Researcher: This site mixes exposed aromatic rings with acidic and basic patches, so a binder must cover greasy surface while accommodating the charges beside it. The target is a gamma-glutamylcyclotransferase family protein from Comamonadaceae: MPEATVRHVFVYGTLRKGERNDIHRLSPAPRFVGTGKVKGLLHLVSWYPGLVLGGEGEVFGEVYEITPELELRLDEIEEVHPEPTNEYFKREITVHVDGRAIECLVYEINPERVEGKAFIASGDWIARH

The starting nanobody, our first baseline, is: QVQLQESGGGLVQAGGSLRLSCAASGTDFSDDNMGWYRQAPGKEREFVAAILTDGLKSYADSVKGRFTISRDNAKNTVYLQMNSLKPEDTAVYYCAVDELDERRIRGVTYWGQGTQVTVSS

The two are predicted to dock like this:
């Protein structure tokens, strides 16, 4: 694949490996790159989380290499395209994976949608128990 | 076709208890997340509780410690035990199911009809 068409995504919730909506179930298949963390807070919306970027907390996730076709599929799944619901916003962030800085897409929850909602104290959807 | 039927609502005095039930039909729901939402008059529908397929339970802060969600997969039913009820718990309570949809993979896929809970002081 030409490198200019390849993007990376940081997933922190139900798209993670082994979770209900595991990104590996989508086509074209992603390539796992590694794990990382970002500054933010992880909110429990209902049975899925939402990340608000910034602040002092840390949120854990997985980085995947994705094709443009899979990026479009993720945009549809997160309802940022073609008809935005404004529950999630598409952002770009830097994630460090094994000491390498990788520019990643991420789907941040609209902070207005999580006002007063509970946090996942661990910052890690996998360790949410 | 998925169908959700709530029962167990009613009028109760503050400090009392109710147990809501939601019987689900359609497909095998042992592989679905299930939960409860509520809506008071003039307010937005809000999350109350969820039970995930792996048994993890989550609760809104306002009900934590008072409400308990559970499920019986053999009966395809989810329950909400509500203890120490307060007038602010008055609302229509809706059963909810999270089922994988190739076009959307988050949020509530199916809603029940709702059951009224009224807590008098």
């Amino acid at each position: 694949m030409p490198e200019a068409t390849v993007r990376h995504v940081f997933v922190y919730g139900t798209l993670r490996k082994g979770e209900r909506n595991d990104i590996h179930r989508l086509s074209p298949a992603p390539r796992f790159v590694g794990t990382g963390k970002v500054k933010g807070l992880l909110h429990l919306v209902s049975w899925y989380p939402g990340l608000v970027l910034g602040g002092e907390g840390e949120v854990f996730g997985e980085v995947y290499e994705i094709t443009p076709e899979l990026e479009l599929r993720l945009d549809e799944i997160e309802e940022v395209h073609p008809e935005p619901t404004n529950e999630y916003f598409k952002r770009e962030i830097t994630v460090h994976v094994d000491g390498r800085a990788i520019e990643c897409l991420v789907y941040e929850i609209n902070p207005e949608r999580v006002e007063g909602k509970a946090f996942i104290a661990s910052g890690d959807w996998i360790a949410r128990h | 076709q998925v169908q959700l039927q709530e029962s167990g609502g009613g009028l109760v005095q503050a400090g009392g208890s109710l147990r809501l039930s939601c019987a689900a039909s359609g497909t095998d729901f042992s592989d679905d997340n299930m939960g409860w939402y509520r809506q008071a008059p003039g307010k937005e529908r809000e999350f109350v509780a969820a039970i995930l397929t792996d048994g993890l339970k989550s609760y809104a802060d306002s009900v934590k410690g008072r409400f308990t969600i559970s499920r019986d997969n053999a009966k395809n039913t989810v329950y909400l035990q509500m203890n120490s009820l307060k007038p602010e718990d008055t609302a229509v309570y809706y059963c909810a199911v999270d089922e994988l949809d190739e076009r959307r993979i988050r949020g509530v896929t199916y809603w029940g009809q709702g059951t009224q809970v009224t807590v008098s002081s």

Modeller: Every structure and binding outcome here is computed, not measured. Numbering runs sequentially along each chain, without an antibody scheme.

Researcher: Binder Leu52, in CDR2, rests against target Trp47 and Trp125. Should I prioritize L52W?

Modeller: No, predicted binding falls. No reliable pose emerges, perhaps because an indole is too bulky beside those rings.

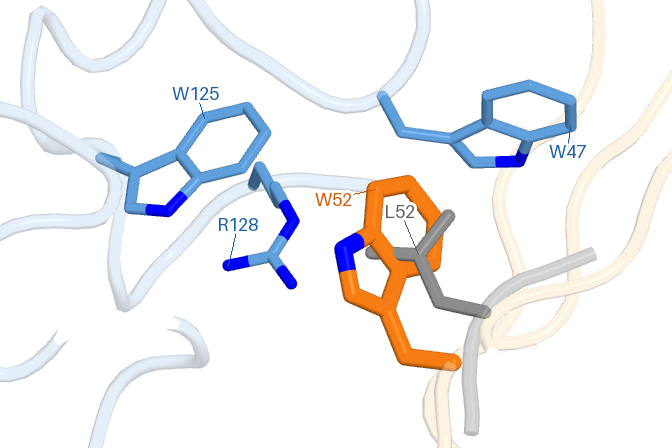
L52W near target Trp47, Trp125 and Arg128, with the old side chain gray, the new one orange and target residues blue. These views use one predicted model apiece and draw its polar contacts as dashes; some don't hold up in repeat predictions, and the text doesn't count them.

Researcher: In CDR1, binder Asp31 makes a backbone hydrogen bond to target Arg20. Does D31Y hold the target more firmly?

Modeller: No, less firmly in the prediction. The placement becomes uncertain, which that backbone contact doesn't explain.

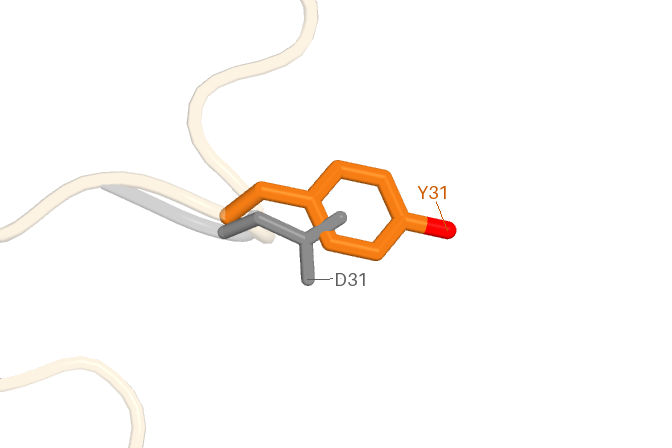
D31Y overlaid on the earlier pose, with no target residue near enough to draw.

Researcher: Binder Asp98, in CDR3, has a salt bridge and backbone hydrogen bond to target Arg20, and touches and hydrogen-bonds to target Trp47. Would you expect D98N to help?

Modeller: Yes, it should help greatly, and it becomes the baseline. Asn98 keeps the backbone bond and packing but loses the salt bridge and the Trp47 hydrogen bond, while binder Arg106 gains a backbone bond to Trp47. A neutral amide probably costs less to bury beside that ring than a carboxylate.

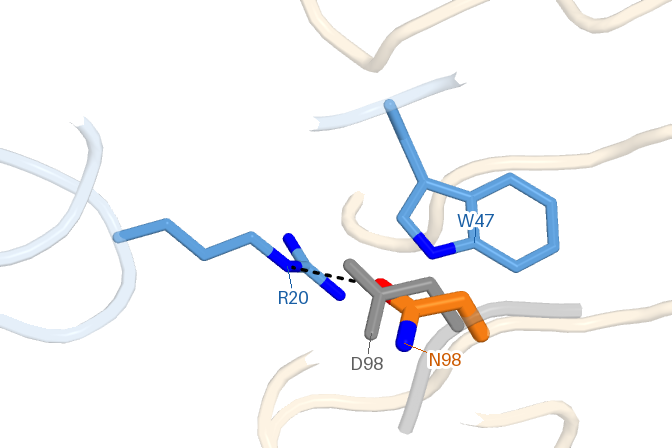
D98N beside target Arg20 and Trp47.

Researcher: Binder Ile105, in CDR3, lies against target Asn21 and Ile77. Does I105G make a better binder?

Modeller: No, a worse one, as modelled. Glycine makes backbone hydrogen bonds to both, and contacts around target Trp47 rearrange. Those bonds apparently cannot replace hydrophobic packing.

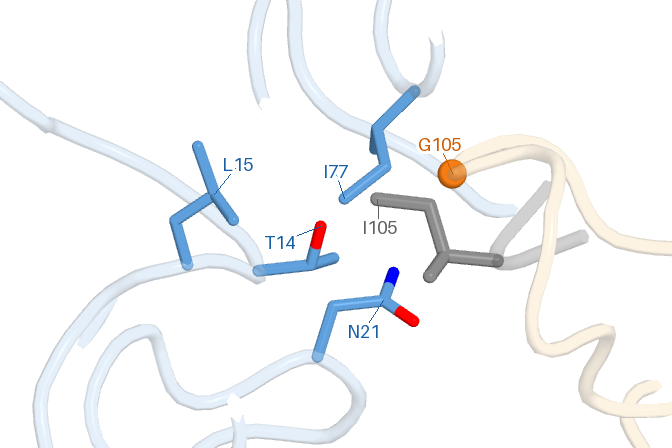
I105G among target Thr14, Leu15, Asn21 and Ile77.

Researcher: Binder Asp54, in CDR2, forms a salt bridge with target Arg128, and touches and hydrogen-bonds to target His129. Is D54N worth prioritizing?

Modeller: No, predicted binding drops sharply, with no dependable pose. Asparagine has nearly the same shape, so the charge probably matters here.

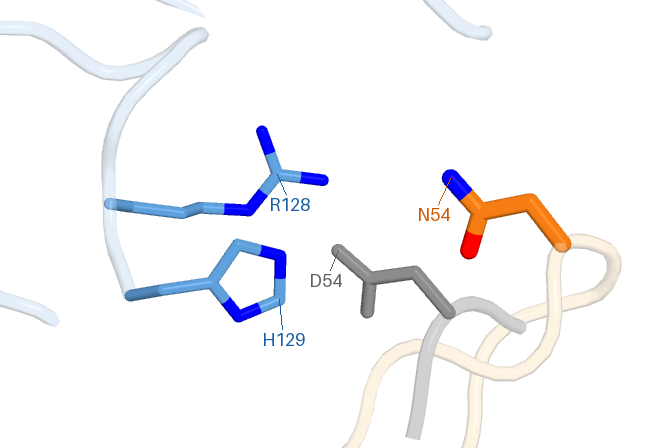
D54N beside target Arg128 and His129.

Researcher: Back to binder Asp31 and its backbone bond to target Arg20. Does D31R give a firmer hold?

Modeller: Yes, a firmer one by prediction, and we carry it forward. The same backbone bond is its only contact, so direct interactions don't explain why arginine succeeds where tyrosine fails.

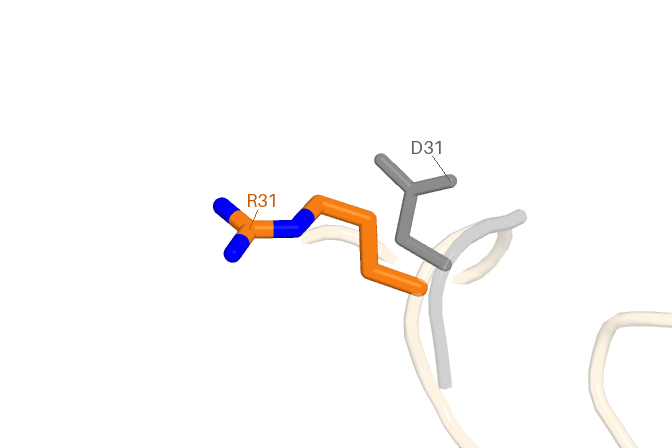
D31R, with no target residue close enough to show.

Researcher: Binder Asn33, in CDR1, touches target Trp47. Would N33W help engagement?

Modeller: No, it should hinder it badly. The new ring still meets Trp47, and contacts appear elsewhere, but binder Leu56 leaves target His129 and binder Arg106 loses its backbone bond to Trp47. The bulk may shift the whole fit.

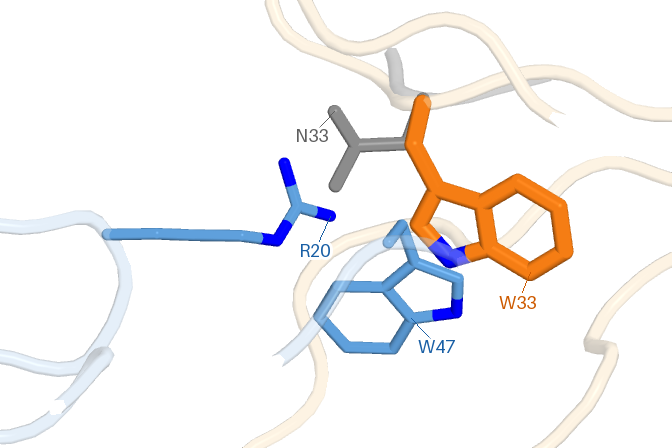
N33W beside target Arg20 and Trp47.

Researcher: Binder Ala50 in CDR2 contacts target Ser46 and Trp47, Leu52 contacts target Trp47 and Trp125, and Ile105 contacts target Asn21 and Ile77. Do A50Q, L52M and I105W together make a better binder?

Modeller: No, a far worse one in the model, without a credible pose. Crowding is plausible, but no single mutation can be blamed.

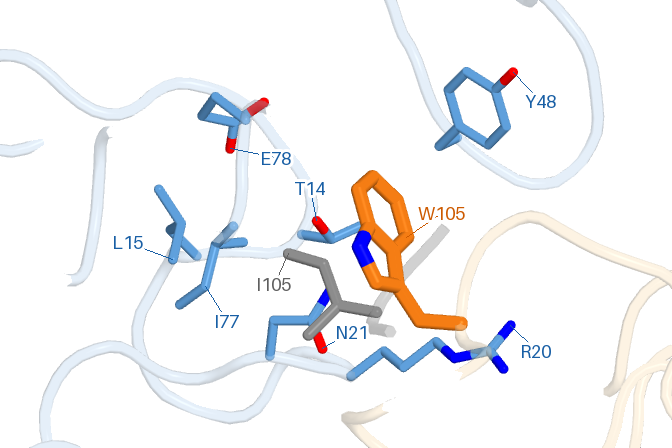
I105W amid target residues including Arg20, Asn21, Tyr48 and Ile77.

Researcher: Binder Glu102, in CDR3, has no stable target contact in the baseline. Should I prioritize E102S?

Modeller: No particular reason; predicted binding is about unchanged, so the baseline stays. Serine finds no lasting partner either, suggesting this position contributes little.

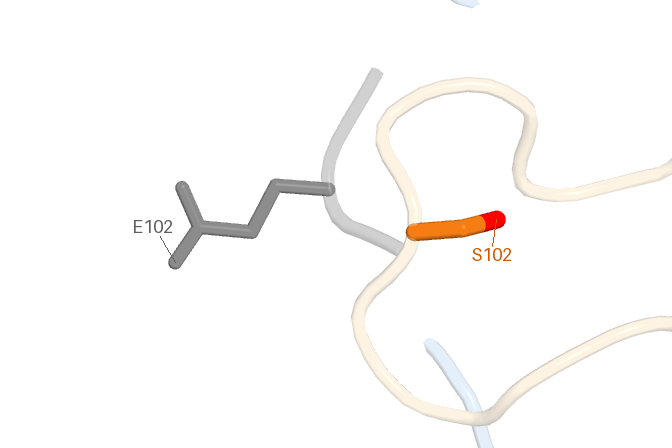
E102S, with the old binder overlaid on the new pose and no target residue near enough to draw.

Researcher: Binder Leu52 still sits against target Trp47 and Trp125. Does L52I bind more firmly?

Modeller: No, less firmly, the model predicts. Isoleucine keeps Trp47 but loses Trp125. Since tryptophan also fares worse, leucine's particular shape seems to matter more than greasiness alone.

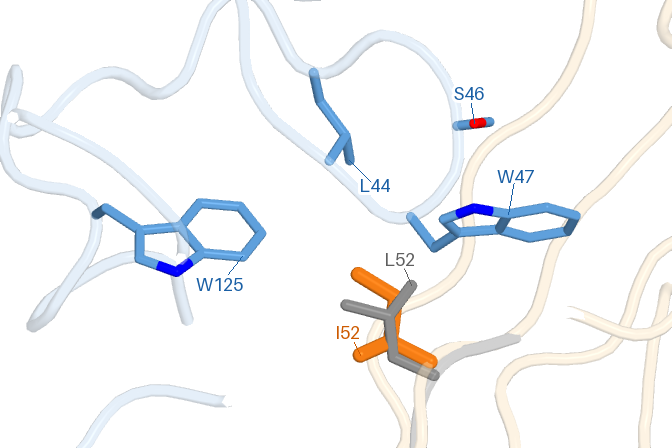
L52I near target Leu44, Ser46, Trp47 and Trp125.

Researcher: Binder Asn98 now hydrogen-bonds to target Arg20 through backbone and side chain, and leans on target Trp47. Would you expect N98Q to help?

Modeller: No, predicted engagement seems unaffected, and asparagine stays. Glutamine keeps those contacts; binder Ile105 gains a backbone bond to target Asn21, while binder Arg106 loses its salt bridge to target Glu79. Either neutral amide appears to suit.

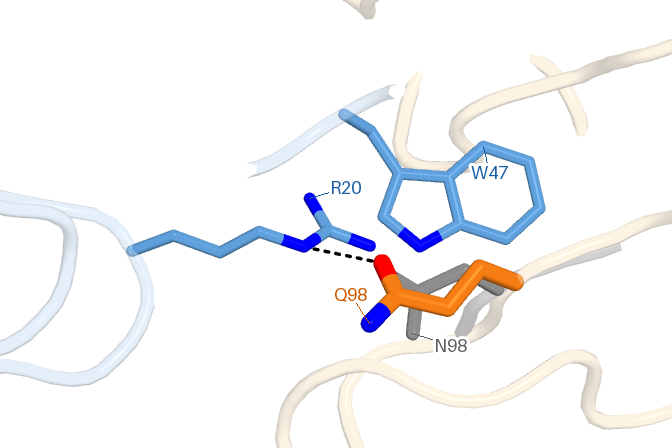
N98Q beside target Arg20 and Trp47.

Researcher: Binder Arg106, in CDR3, forms salt bridges with target Glu78, Glu79 and Glu87. It also packs against target Tyr48 and Tyr88, with hydrogen bonds involving Trp47 and Glu78. Is R106F an improvement?

Modeller: No, it is predicted to be worse. Phenylalanine keeps the tyrosine contacts and the backbone bond to Trp47, and touches target Ile77 and Glu78, but the salt bridges vanish. This acidic patch likely wants a positive charge.

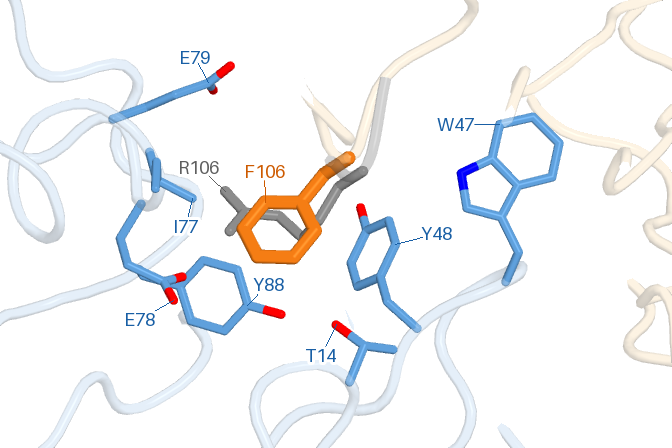
R106F among target residues including Tyr48, Glu78, Glu79 and Tyr88.

Researcher: With binder Ile105 against target Asn21 and Ile77, should I prioritize I105V?

Modeller: No particular reason; computed binding is about the same, and isoleucine stays. Valine reaches both partners, apparently preserving enough of the packing that glycine loses.

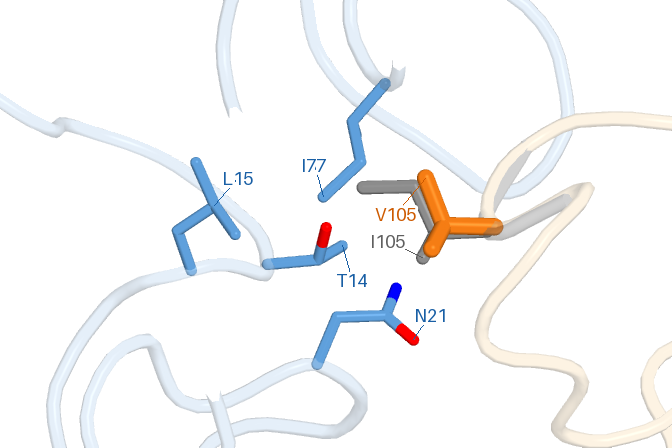
I105V among target Thr14, Leu15, Asn21 and Ile77.

Researcher: In CDR3, binder Asp101 and Glu102 lack stable contacts, while Ile105 meets target Asn21 and Ile77. Do D101E, E102S and I105F together give a firmer hold?

Modeller: Yes, firmer as predicted, and all three enter the baseline. Phe105 adds target Leu26 to those partners, and binder Glu99 gains a backbone bond to target Arg20. Glu101 only grazes target Arg20 and Arg25, and Ser102 grazes Arg25. Fuller hydrophobic packing is a plausible cause, but although E102S alone is neutral, this round cannot apportion the credit.

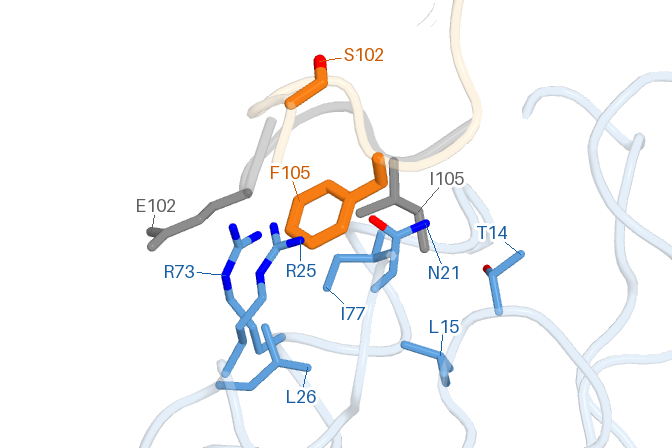
I105F and E102S near target residues including Asn21, Arg25, Leu26 and Ile77.

Researcher: Binder Ser58, in CDR2, touches target Leu44 and Ser46 and hydrogen-bonds to the latter's backbone. Would S58D help?

Modeller: No, it should hinder engagement severely. No trustworthy pose remains. A carboxylate probably sits poorly beside leucine, and it cannot donate a hydrogen bond as the hydroxyl can.

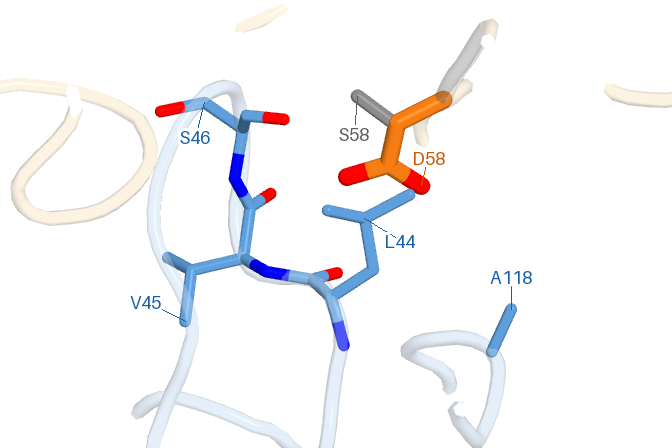
S58D overlaid on the earlier pose, near target Leu44, Val45, Ser46 and Ala118.

Researcher: Binder Glu99, in CDR3, has that backbone bond to target Arg20. Does E99R make a better binder?

Modeller: No, a much worse one by prediction. Arg99 scarcely reaches Arg20, binder Phe105 loses target Leu26, and binder Arg106 loses a bond to target Ile77's backbone. Repulsion between the arginines at binder 99 and target 20 may displace the loop.

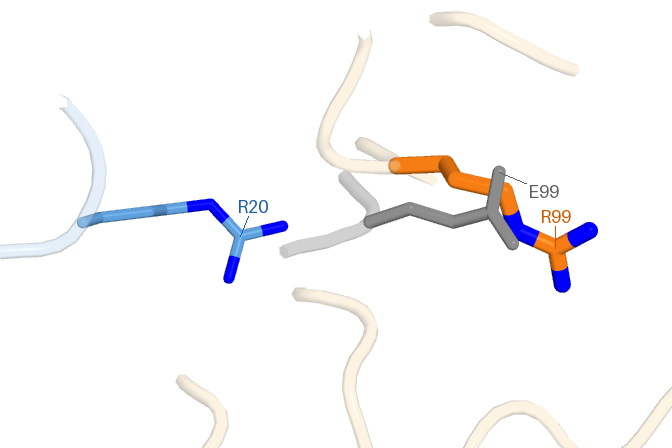
E99R beside target Arg20.

Researcher: Binder Asp54 pairs with target Arg128 and His129, Val97 in CDR3 just brushes target Trp47, and Phe105 contacts target Asn21, Leu26 and Ile77. Should I prioritize D54Q, V97H and F105V together?

Modeller: No, predicted binding falls steeply and the pose is unresolved. Losing the charge at 54 is a suspect, given D54N, but this round doesn't isolate it.

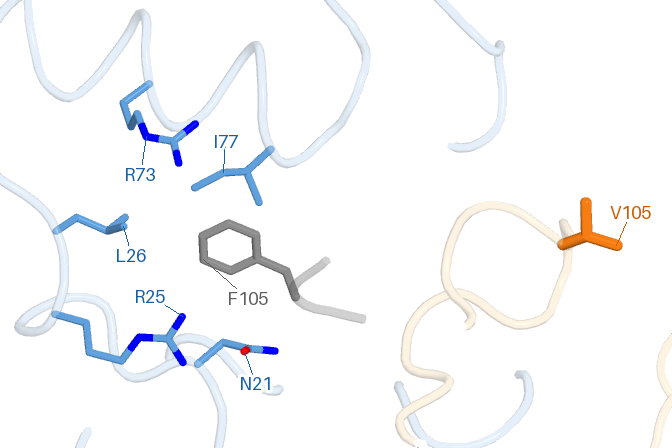
F105V overlaid on the earlier pose, near target residues including Asn21, Leu26 and Ile77.

Researcher: Which design comes out best?

Modeller: The one carrying D31R, D98N, D101E, E102S and I105F. Its interface is confidently modelled, and its predicted binding is far better than the start's: QVQLQESGGGLVQAGGSLRLSCAASGTDFSRDNMGWYRQAPGKEREFVAAILTDGLKSYADSVKGRFTISRDNAKNTVYLQMNSLKPEDTAVYYCAVNELESRRFRGVTYWGQGTQVTVSS

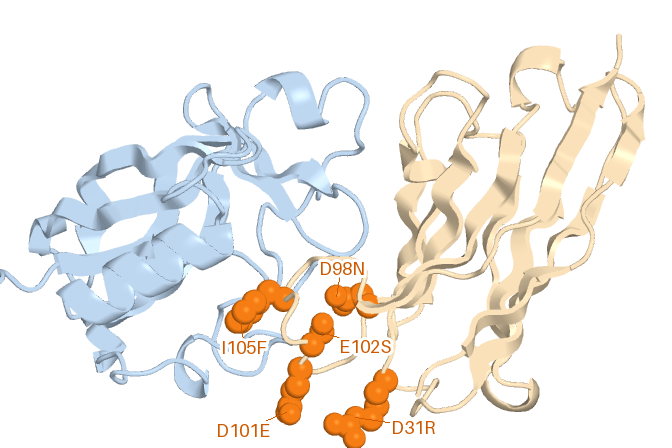
The final complex, with the target pale blue, the binder pale orange and changed side chains as orange spheres.

Researcher: What does this target want from a binder?

Modeller: The predictions favor a close fit around target Trp47, with asparagine or glutamine at binder 98 and leucine at 52, reaching target Trp125. They favor complementary charges at binder Asp54, facing target Arg128, and binder Arg106, facing the glutamate patch. Binder 105 needs a hydrophobic side chain against target Ile77: valine matches isoleucine, and phenylalanine belongs to the best combination. Binder Ser58 suits the target's Leu44 and Ser46, and arginine is preferred at binder 31 for unclear reasons.

They disfavor tryptophan at binder 33 or 52, tyrosine at 31, glycine at 105, an acid at 58 or 98, arginine at 99, and removing the charge at 54 or 106.